Student: The target is a response-regulator-like protein from Cyanobacteriota, possibly one domain of it, with the sequence MLAGNYQPPASLSDRELEILDLVAIGLTNQEVSERLEISKRTVDNHVSNILTKTNTENRVELVRWALQWGKVCLNDVNCCILPGQGSGS
The starting binder is an 88-residue miniprotein with the sequence SAEDLLREIERAIDEYERVAKSLSDDAKRAAYKQLIVMRNLHSLLKRAAASNDDDDEEFIRTLEYNAEELLRLVERKLRRVKRLAAQQ

Co-folded model of the target and the binder:
Amino acid sequence: MLAGNYQPPASLSDRELEILDLVAIGLTNQEVSERLEISKRTVDNHVSNILTKTNTENRVELVRWALQWGKVCLNDVNCCILPGQGSGS
Amino acid sequence: SAEDLLREIERAIDEYERVAKSLSDDAKRAAYKQLIVMRNLHSLLKRAAASNDDDDEEFIRTLEYNAEELLRLVERKLRRVKRLAAQQ
């Protein structure tokens, strides 16, 4: 129950979403820090917060989580929010 | 096994890429973003498998679980891009 449930990602900030996109495509925290021109420590803190907010425990789970929500938007071109998949699919 | 699953994942991602090339501009862009993420995940799991401690049963089980989950996810996305391609 705890690890298997994800709440809607409405709590991710715009900055956190930006960082998540870069992490999902394979950038290291150092590379993200260089791309966004912020300190690596700041990126590390954001990634830690993202893990907490997405209820994921590591980078593999986080990136898989990100991929799952992208597939929701692919099926629904107008879906910019990462909702729970509507039960009424 | 994890090795077999990783090979299946690679083949499914390759097929996804082939189909995604035929999509329209917006759907193609979205599909390519997902392709990049799928290849990153596959690479992460391959590196984890390569660093595997054969005596760590919990690590092996976790690796196999994540590989199985990734394969199911890739196959689901592959079916979706095939449907999108057929609709255009």
């Amino acid at each position: 129950m705890l690890a298997g449930n994800y709440q809607p990602p409405a709590s991710l900030s715009d900055r956190e979403l930006e960082i998540l996109d870069l992490v999902a495509i394979g950038l290291t925290n150092q590379e993200v820090s260089e791309r966004l021109e912020i300190s690596k420590r700041t990126v590390d803190n954001h990634v830690s917060n993202i893990l907490t907010k997405t209820n994921t425990e590591n980078r593999v789970e986080l990136v898989r989580w990100a991929l799952q929500w992208g597939k929701v938007c692919l099926n629904d071109v107008n879906c910019c929010i990462l909702p729970g998949q509507g039960s009424g699919s | 096994s994890a090795e077999d699953l990783l090979r299946e994942i690679e083949r499914a991602i390759d097929e996804y890429e082939r189909v995604a090339k035929s999509l329209s501009d917006d759907a193609k862009r979205a599909a390519y973003k997902q392709l990049i993420v799928m290849r990153n995940l596959h690479s992460l799991l391959k590196r984890a498998a390569a660093s595997n401690d054969d005596d760590d049963e919990e690590f092996i089980r976790t690796l196999e679980y994540n590989a199985e989950e990734l394969l199911r996810l890739v196959e689901r996305k592959l079916r979706r891009v095939k449907r999108l391609a057929a609709q255009q």
Every structure and every binding outcome discussed here is computed, with binding judged from how the interface looks in predicted structures, and none of it is measured.
The first candidate carries one change, D26R, on the binder's helix 2. How would you characterise its impact on the bound state?

Tutor: The bound state is predicted to be essentially unaltered, so the starting design remains the incumbent and D26R is dropped. The binder's Asp26 has no steady contact with the target, and neither does Arg26, although the modelled pose shifts somewhat. Reversing the charge here probably matters little because the side chain has no steady partner on the target.

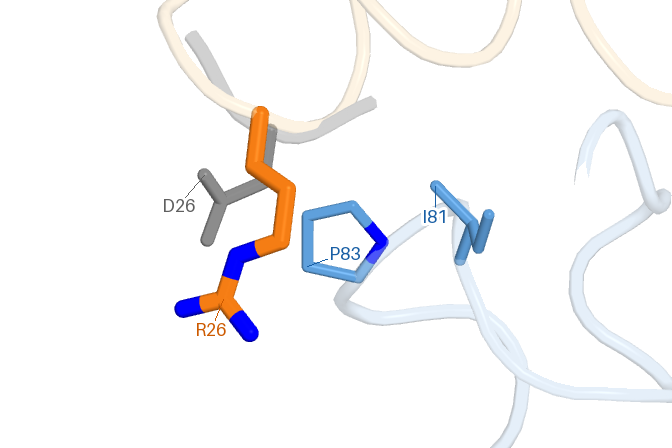
D26R on the binder, with the old side chain in gray, the new one in orange and the target's Ile81 and Pro83 in blue; the old binder is laid onto the new pose. Each close-up shows one of several predicted models, with close polar atoms joined by dashes; only those that persist from model to model count as bonds in the text.

Student: Next is K77Y, on the binder's helix 3. Is this candidate worth synthesizing if my goal is a tighter predicted hold?

Tutor: Yes, likely worth it: the prediction is plainly better, and K77Y is carried forward in the new incumbent. The binder's Lys77 hydrogen-bonds to the backbone of the target's Leu67 and rests against that residue, and Tyr77 does both as well. Elsewhere, the binder's Val37 gains contact with the target's Ile25, while Gln34 loses its packing against Leu67. A plausible reason for the gain is that an uncharged aromatic ring suits greasy Leu67 better than a charged lysine chain does.

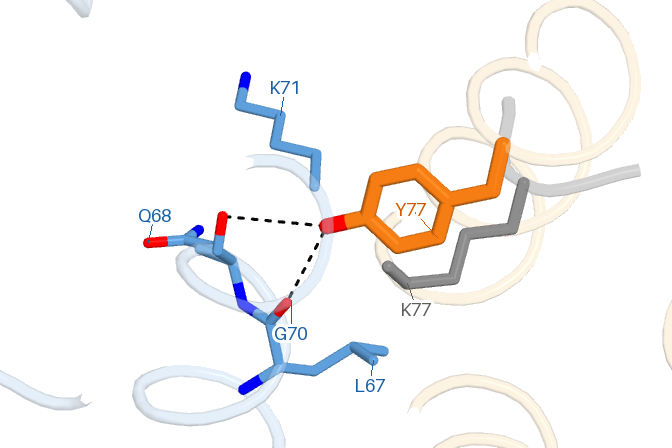
K77Y on the binder, near the target's Leu67, Gln68, Gly70 and Lys71.

Student: Now V37A, in the middle of helix 2. Would it hurt the binder's grip on the target?

Tutor: Yes, it is predicted to weaken binding by a large margin, so the incumbent keeps Val37. That valine lies against the target's Ala24, Ile25 and Leu67. With alanine, the model no longer settles on a placement for the binder, so there are no new contacts to read. The likely cost is lost greasy surface, since alanine is smaller than valine.

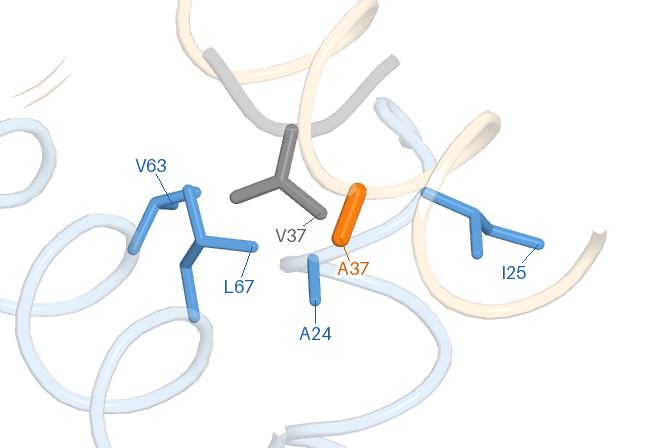
V37A on the binder, near the target's Ala24, Ile25, Val63 and Leu67.

Student: The next candidate makes three changes together: Q34H and L41S on helix 2, and E69G on helix 3. Could they give the binder a tighter hold?

Tutor: No, a much looser hold is predicted, and none of the three is kept. In the incumbent, the binder's Leu41 sits on the target's Val60, Val63 and Arg64, and Glu69 also lies against Arg64. Gln34 only grazes Leu67, Leu74 and Cys80. The modelled binding position becomes unreliable once all three change. Losing Leu41's greasy side chain and Glu69's charge could both contribute, but the trio can't tell us which change does the damage.

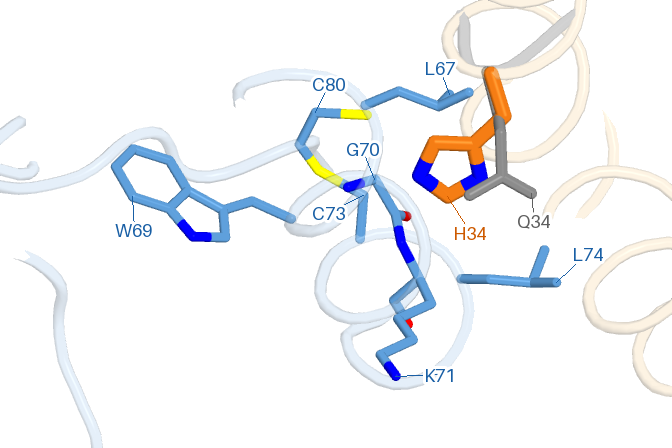
Q34H on the binder, laid onto the earlier design's pose, near the target's Leu67, Trp69, Gly70, Lys71, Cys73, Leu74 and Cys80.

Student: Another triple, all on helix 2: A27V, K33Y and Q34D. Claim: this candidate and the incumbent bind the target about equally. True or false?

Tutor: False; the candidate is predicted to bind far worse, and the incumbent stands. The binder's Ala27 and Lys33 have no steady contact with the target to begin with, and Gln34 has only its faint touches on Leu67, Leu74 and Cys80. After the changes, the prediction offers no dependable pose. The old contacts don't explain so large a drop, and the blame can't be divided among the three.

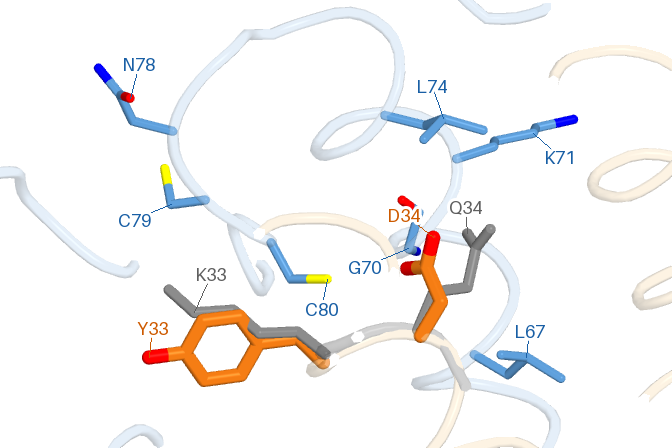
K33Y and Q34D on the binder, laid onto the earlier design's pose, near the target's Leu67, Gly70, Lys71, Leu74, Asn78, Cys79 and Cys80.

Student: Back to a single change, L73F on helix 3. Is the binder weaker or stronger with it?

Tutor: Weaker, and by a lot, according to the prediction, so Leu73 stays. This binder leucine packs against the target's Leu67 and Gln68. Phenylalanine is also greasy, yet the model loses confidence in where the binder sits. Greasiness alone is evidently not enough; the larger aromatic ring may simply be too bulky for this spot.

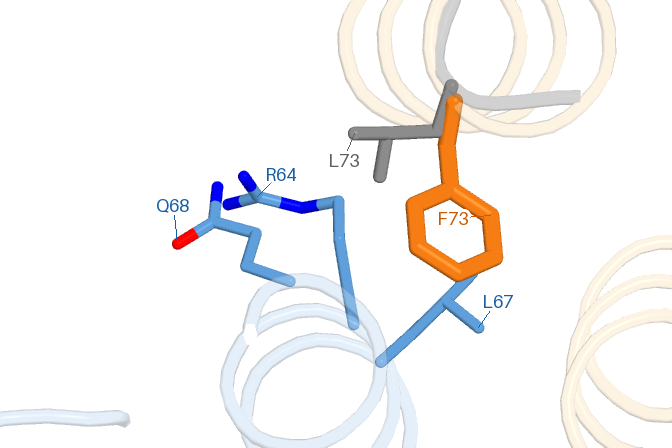
L73F on the binder, laid onto the earlier design's pose, near the target's Arg64, Leu67 and Gln68.

Student: What about N40Q, on helix 2? How would you characterise its impact on the bound state?

Tutor: The bound state is predicted to be strongly destabilised, and Asn40 is retained. Its side chain hydrogen-bonds to the backbone of the target's Val23 and Ala24, and it also packs against Ile25 and Gly26. Glutamine carries the same amide group on a longer chain, but no trustworthy pose comes back. The extra length probably prevents the amide from fitting as asparagine's does.

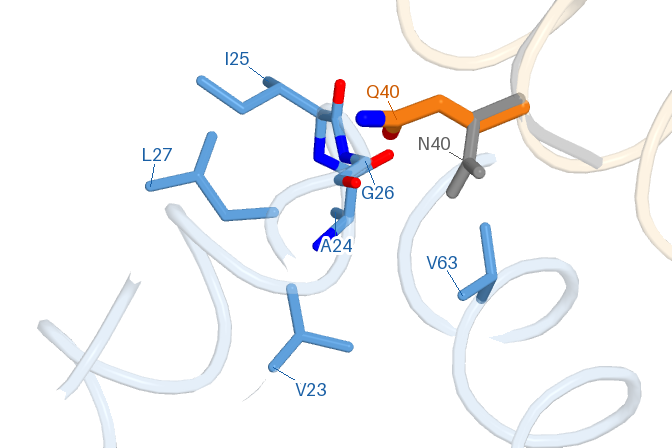
N40Q on the binder, laid onto the earlier design's pose, near the target's Val23, Ala24, Ile25, Gly26, Leu27 and Val63.

Student: Then L70Y, on helix 3. Is that candidate worth synthesizing if I want the predicted hold to tighten?

Tutor: No, it is predicted to bind much worse, so the incumbent is unchanged. The binder's Leu70 makes only a slight contact with the target's Leu67, and with tyrosine the predicted placement falls apart. So little contact doesn't account for so large a loss. Tyrosine's added bulk and polarity may disturb the binder itself, but the contacts can't confirm that.

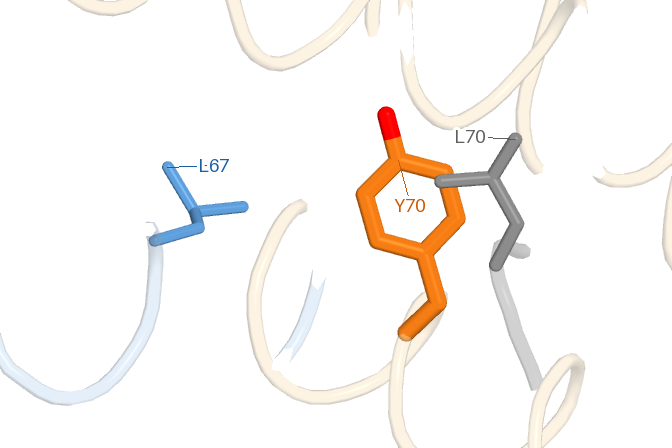
L70Y on the binder, near the target's Leu67.

Student: Position 40 again, this time N40I. Would it hurt the binder's grip?

Tutor: Yes, it is predicted to weaken binding severely, and Asn40 stays once more. The contacts at stake are the same: hydrogen bonds to the backbone of the target's Val23 and Ala24, and packing on Ile25 and Gly26. Again the model gives no firm pose. Isoleucine can't make side-chain hydrogen bonds, which probably costs it here. Taken with N40Q, this suggests the site needs a side chain that is both polar and short.

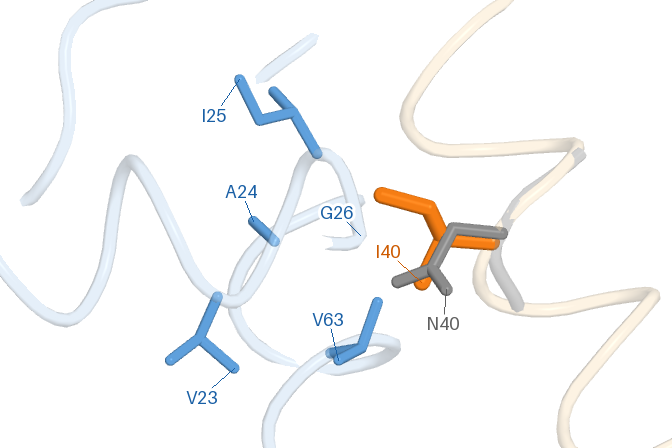
N40I on the binder, laid onto the earlier design's pose, near the target's Val23, Ala24, Ile25, Gly26 and Val63.

Student: Now K33H, on helix 2. Could it give the binder a tighter hold on the target?

Tutor: Yes, a much tighter hold is predicted, and K33H joins K77Y in the new incumbent. Lys33 has no steady contact with the target, whereas His33 hydrogen-bonds to the target's Asp21 and packs on Ile25. The pose shifts, and two contacts disappear: the binder's Val37 leaves Ile25, and Leu44 leaves Val60. Histidine may suit the site because its ring offers both a polar group for the aspartate and a flat surface for the isoleucine.

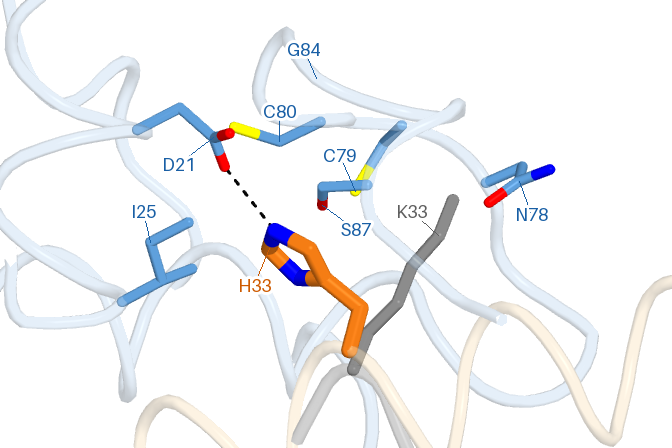
K33H on the binder, near the target's Asp21, Ile25, Asn78, Cys79, Cys80, Gly84 and Ser87.

Student: The next candidate combines V37A and A48D on helix 2 with L73I on helix 3. Claim: it and the incumbent bind about equally. True or false?

Tutor: False; the candidate is predicted to bind better, by a plain margin, and all three changes are carried forward. Ala37 now touches the target's Ala24, Ile25, Leu67 and Val72, where Val37 reached only Ala24 and Leu67. Asp48 just grazes Val60, which Ala48 did not, and Ile73 keeps Leu73's packing on Leu67 and Gln68. As the pose shifts, the binder's His33 gains Val72 and Leu74, and Gln34 hydrogen-bonds to the backbone of Val72. Tyr77 gives up a hydrogen bond to the backbone of Gln68 and its contact with Lys71.

Student: But V37A looked terrible on its own.

Tutor: It did, in a binder that still had Lys33, Ala48 and Leu73. The smaller alanine may let the helix sit closer in the new pose, but no candidate isolates its share of the gain.

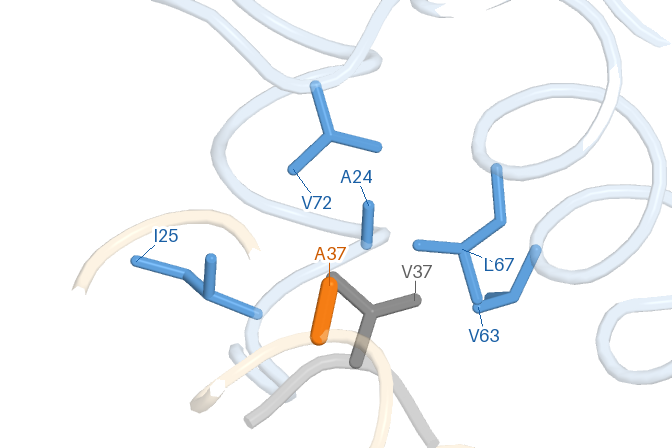
V37A on the binder, near the target's Ala24, Ile25, Val63, Leu67 and Val72.

Student: Next, A27S on helix 2. Weaker or stronger?

Tutor: Neither; the prediction is about level, so the incumbent keeps Ala27. That alanine only brushes the target's Ile81, and Ser27 has no steady contact at all. Both side chains are small, and there is little contact to lose.

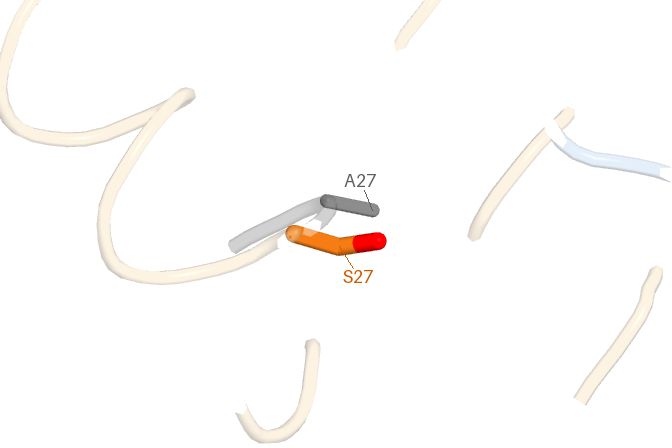
A27S on the binder, where no target residue is close enough to be drawn.

Student: How would you characterise the impact of E69D, on helix 3, on the bound state?

Tutor: The bound state is predicted to be strongly destabilised, so Glu69 remains. That is surprising at first sight, because Asp69 still packs on the target's Arg64 and is even modelled in a salt bridge with it. The pose shifts, though: the binder's Gln34 loses its hydrogen bond to the backbone of Val72, while Asn40 gains one to the backbone of Val23. Aspartate is shorter than glutamate, so keeping the charge pair may require a less favorable pose, but the contacts don't settle the matter.

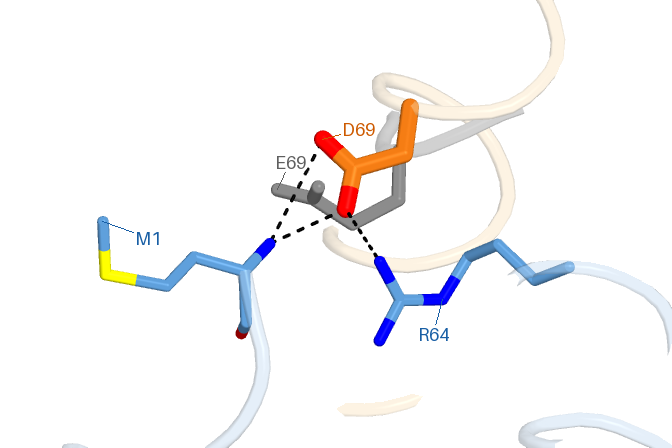
E69D on the binder, near the target's Met1 and Arg64.

Student: Now D48M, on helix 2. Is it worth synthesizing if a tighter predicted hold is the aim?

Tutor: No, it is predicted to bind worse, by a plain rather than drastic margin, and Asp48 stays. Both Asp48 and Met48 touch the target's Val60 only lightly. The pose shifts, but the listed contacts don't explain the decline. One might expect greasy methionine to help beside a valine, and the prediction doesn't bear that out.

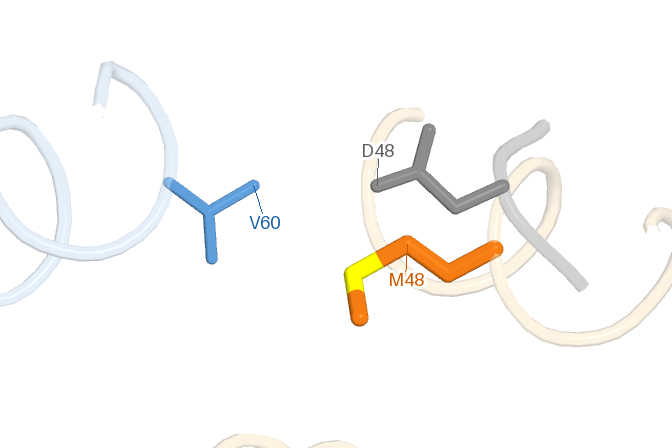
D48M on the binder, near the target's Val60.

Student: What about R80N, on helix 3? Would it hurt the binder's grip?

Tutor: No, binding is predicted to hold steady, and with no gain the incumbent keeps Arg80. The arginine packs on the target's Ile81, while the shorter Asn80 has no steady contact. That particular touch therefore seems to contribute little.

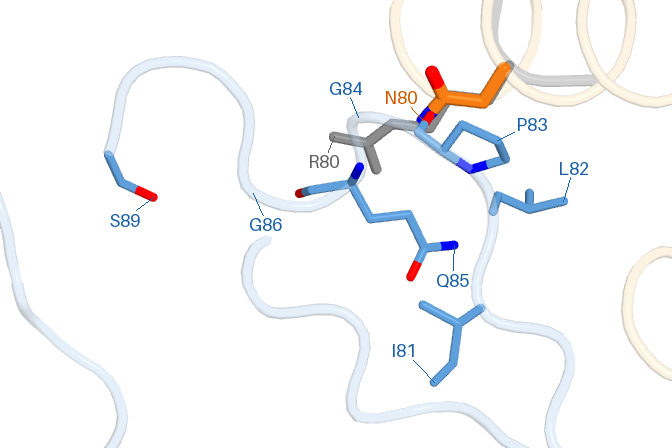
R80N on the binder, near the target's Ile81, Leu82, Pro83, Gly84, Gln85, Gly86 and Ser89.

Student: Then Q34K, on helix 2. Could it give a tighter hold?

Tutor: No, the predicted hold stays similar, and Gln34 is kept. Gln34 hydrogen-bonds to the backbone of the target's Val72 and packs on that residue, and Lys34 does the same. Both are long, polar side chains, which probably explains why they are interchangeable here.

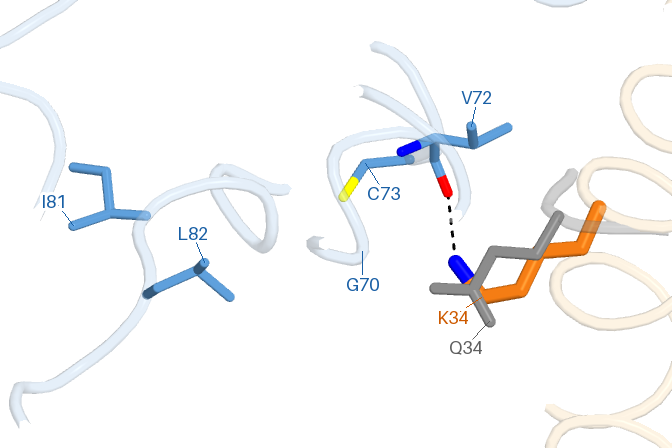
Q34K on the binder, near the target's Gly70, Val72, Cys73, Ile81 and Leu82.

Student: The next candidate joins Q34S on helix 2 with V74I and R80N on helix 3. Claim: it and the incumbent bind about equally. True or false?

Tutor: True, about equally, as far as the prediction can tell, so none of the three is adopted. Ser34 loses the hydrogen bond and packing at the target's Val72 and only grazes Leu67. Position 74 has no steady contact before or after, and Asn80 again gives up Ile81. The pose shifts, and the binder's Ala37 loses Val72 while Met38 loses Leu67. Since the prediction holds level anyway, these contacts look dispensable, at least in this combination.

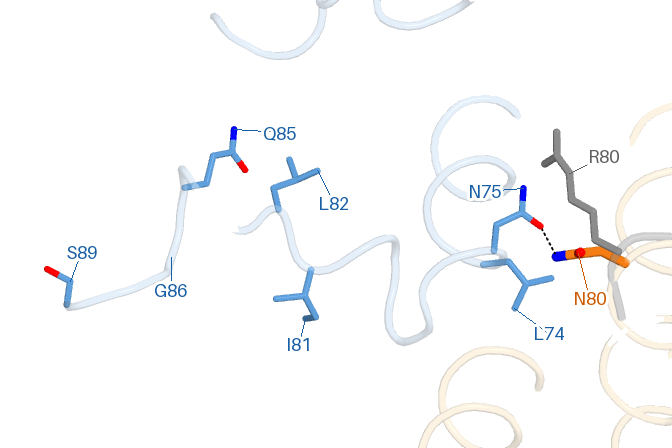
R80N on the binder, near the target's Leu74, Asn75, Ile81, Leu82, Gln85, Gly86 and Ser89.

Student: And L84R, near the end of helix 3. Weaker or stronger?

Tutor: Weaker, by a large predicted margin, so Leu84 stays. It packs on the target's Ile81, and with arginine the model can't place the binder reliably. Putting a charged side chain where a greasy one met isoleucine is the likely problem.

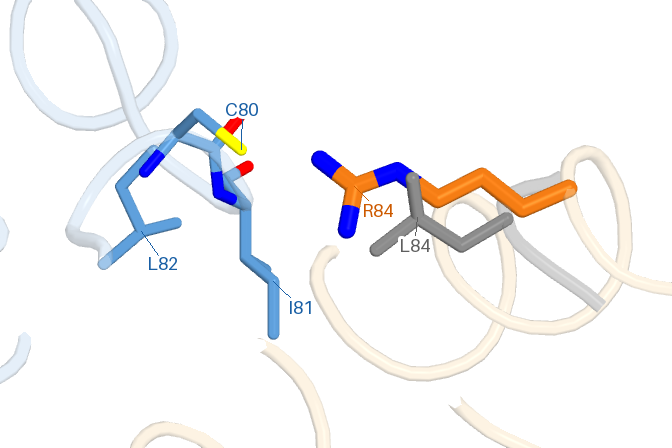
L84R on the binder, laid onto the earlier design's pose, near the target's Cys80, Ile81 and Leu82.

Student: So which design is the overall best?

Tutor: The incumbent with K33H, V37A, A48D, L73I and K77Y, which is predicted to be far better than the start. Its sequence is SAEDLLREIERAIDEYERVAKSLSDDAKRAAYHQLIAMRNLHSLLKRDAASNDDDDEEFIRTLEYNAEELLRIVERYLRRVKRLAAQQ

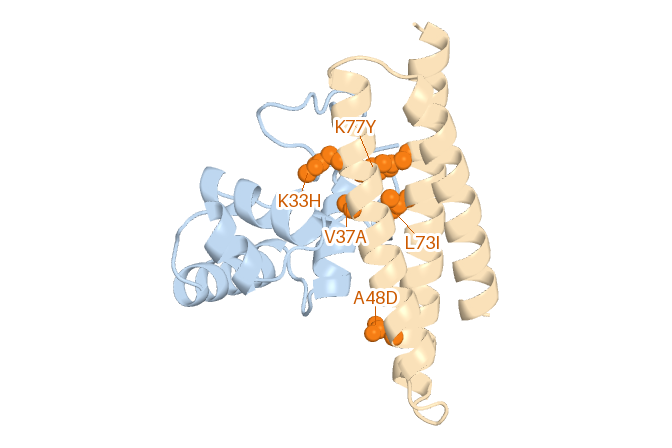
The whole final complex, with the target in pale blue, the binder in pale orange, and the side chains that differ from the start as orange spheres.

Student: What does this target want from a binder?

Tutor: The predictions favor two helices laid over a greasy surface formed by the target's Ile25, Val60, Val63, Leu67, Val72 and Leu74, with polar side chains at a few precise points. On helix 2, keep Asn40: it reaches the backbone of Ala24, and neither a longer amide nor a greasy side chain replaces it. Histidine is favored at 33, where it packs on Ile25, Val72 and Leu74 in the final model, though its earlier bond to Asp21 is no longer among the contacts. Leu41 covers much of the greasy patch, but it was only changed alongside others, so its importance is inferred.

On helix 3, favor tyrosine at 77 and leucine at 84, and avoid arginine at 84. Position 73 wants leucine or isoleucine rather than phenylalanine, although isoleucine was tried only in company. Keep leucine at 70 instead of tyrosine, and glutamate at 69 beside Arg64, since even aspartate does badly there in the predictions.

Some advice depends on context. Alanine at 37 fares badly alone but belongs to the later improved trio, so judge it with its neighbors. Aspartate at 48 arrived in that same trio, and only its predicted advantage over methionine is isolated. Positions 26, 27 and 80 tolerate the single changes tried, and 34 accepts lysine, so they are poor places to look for large gains.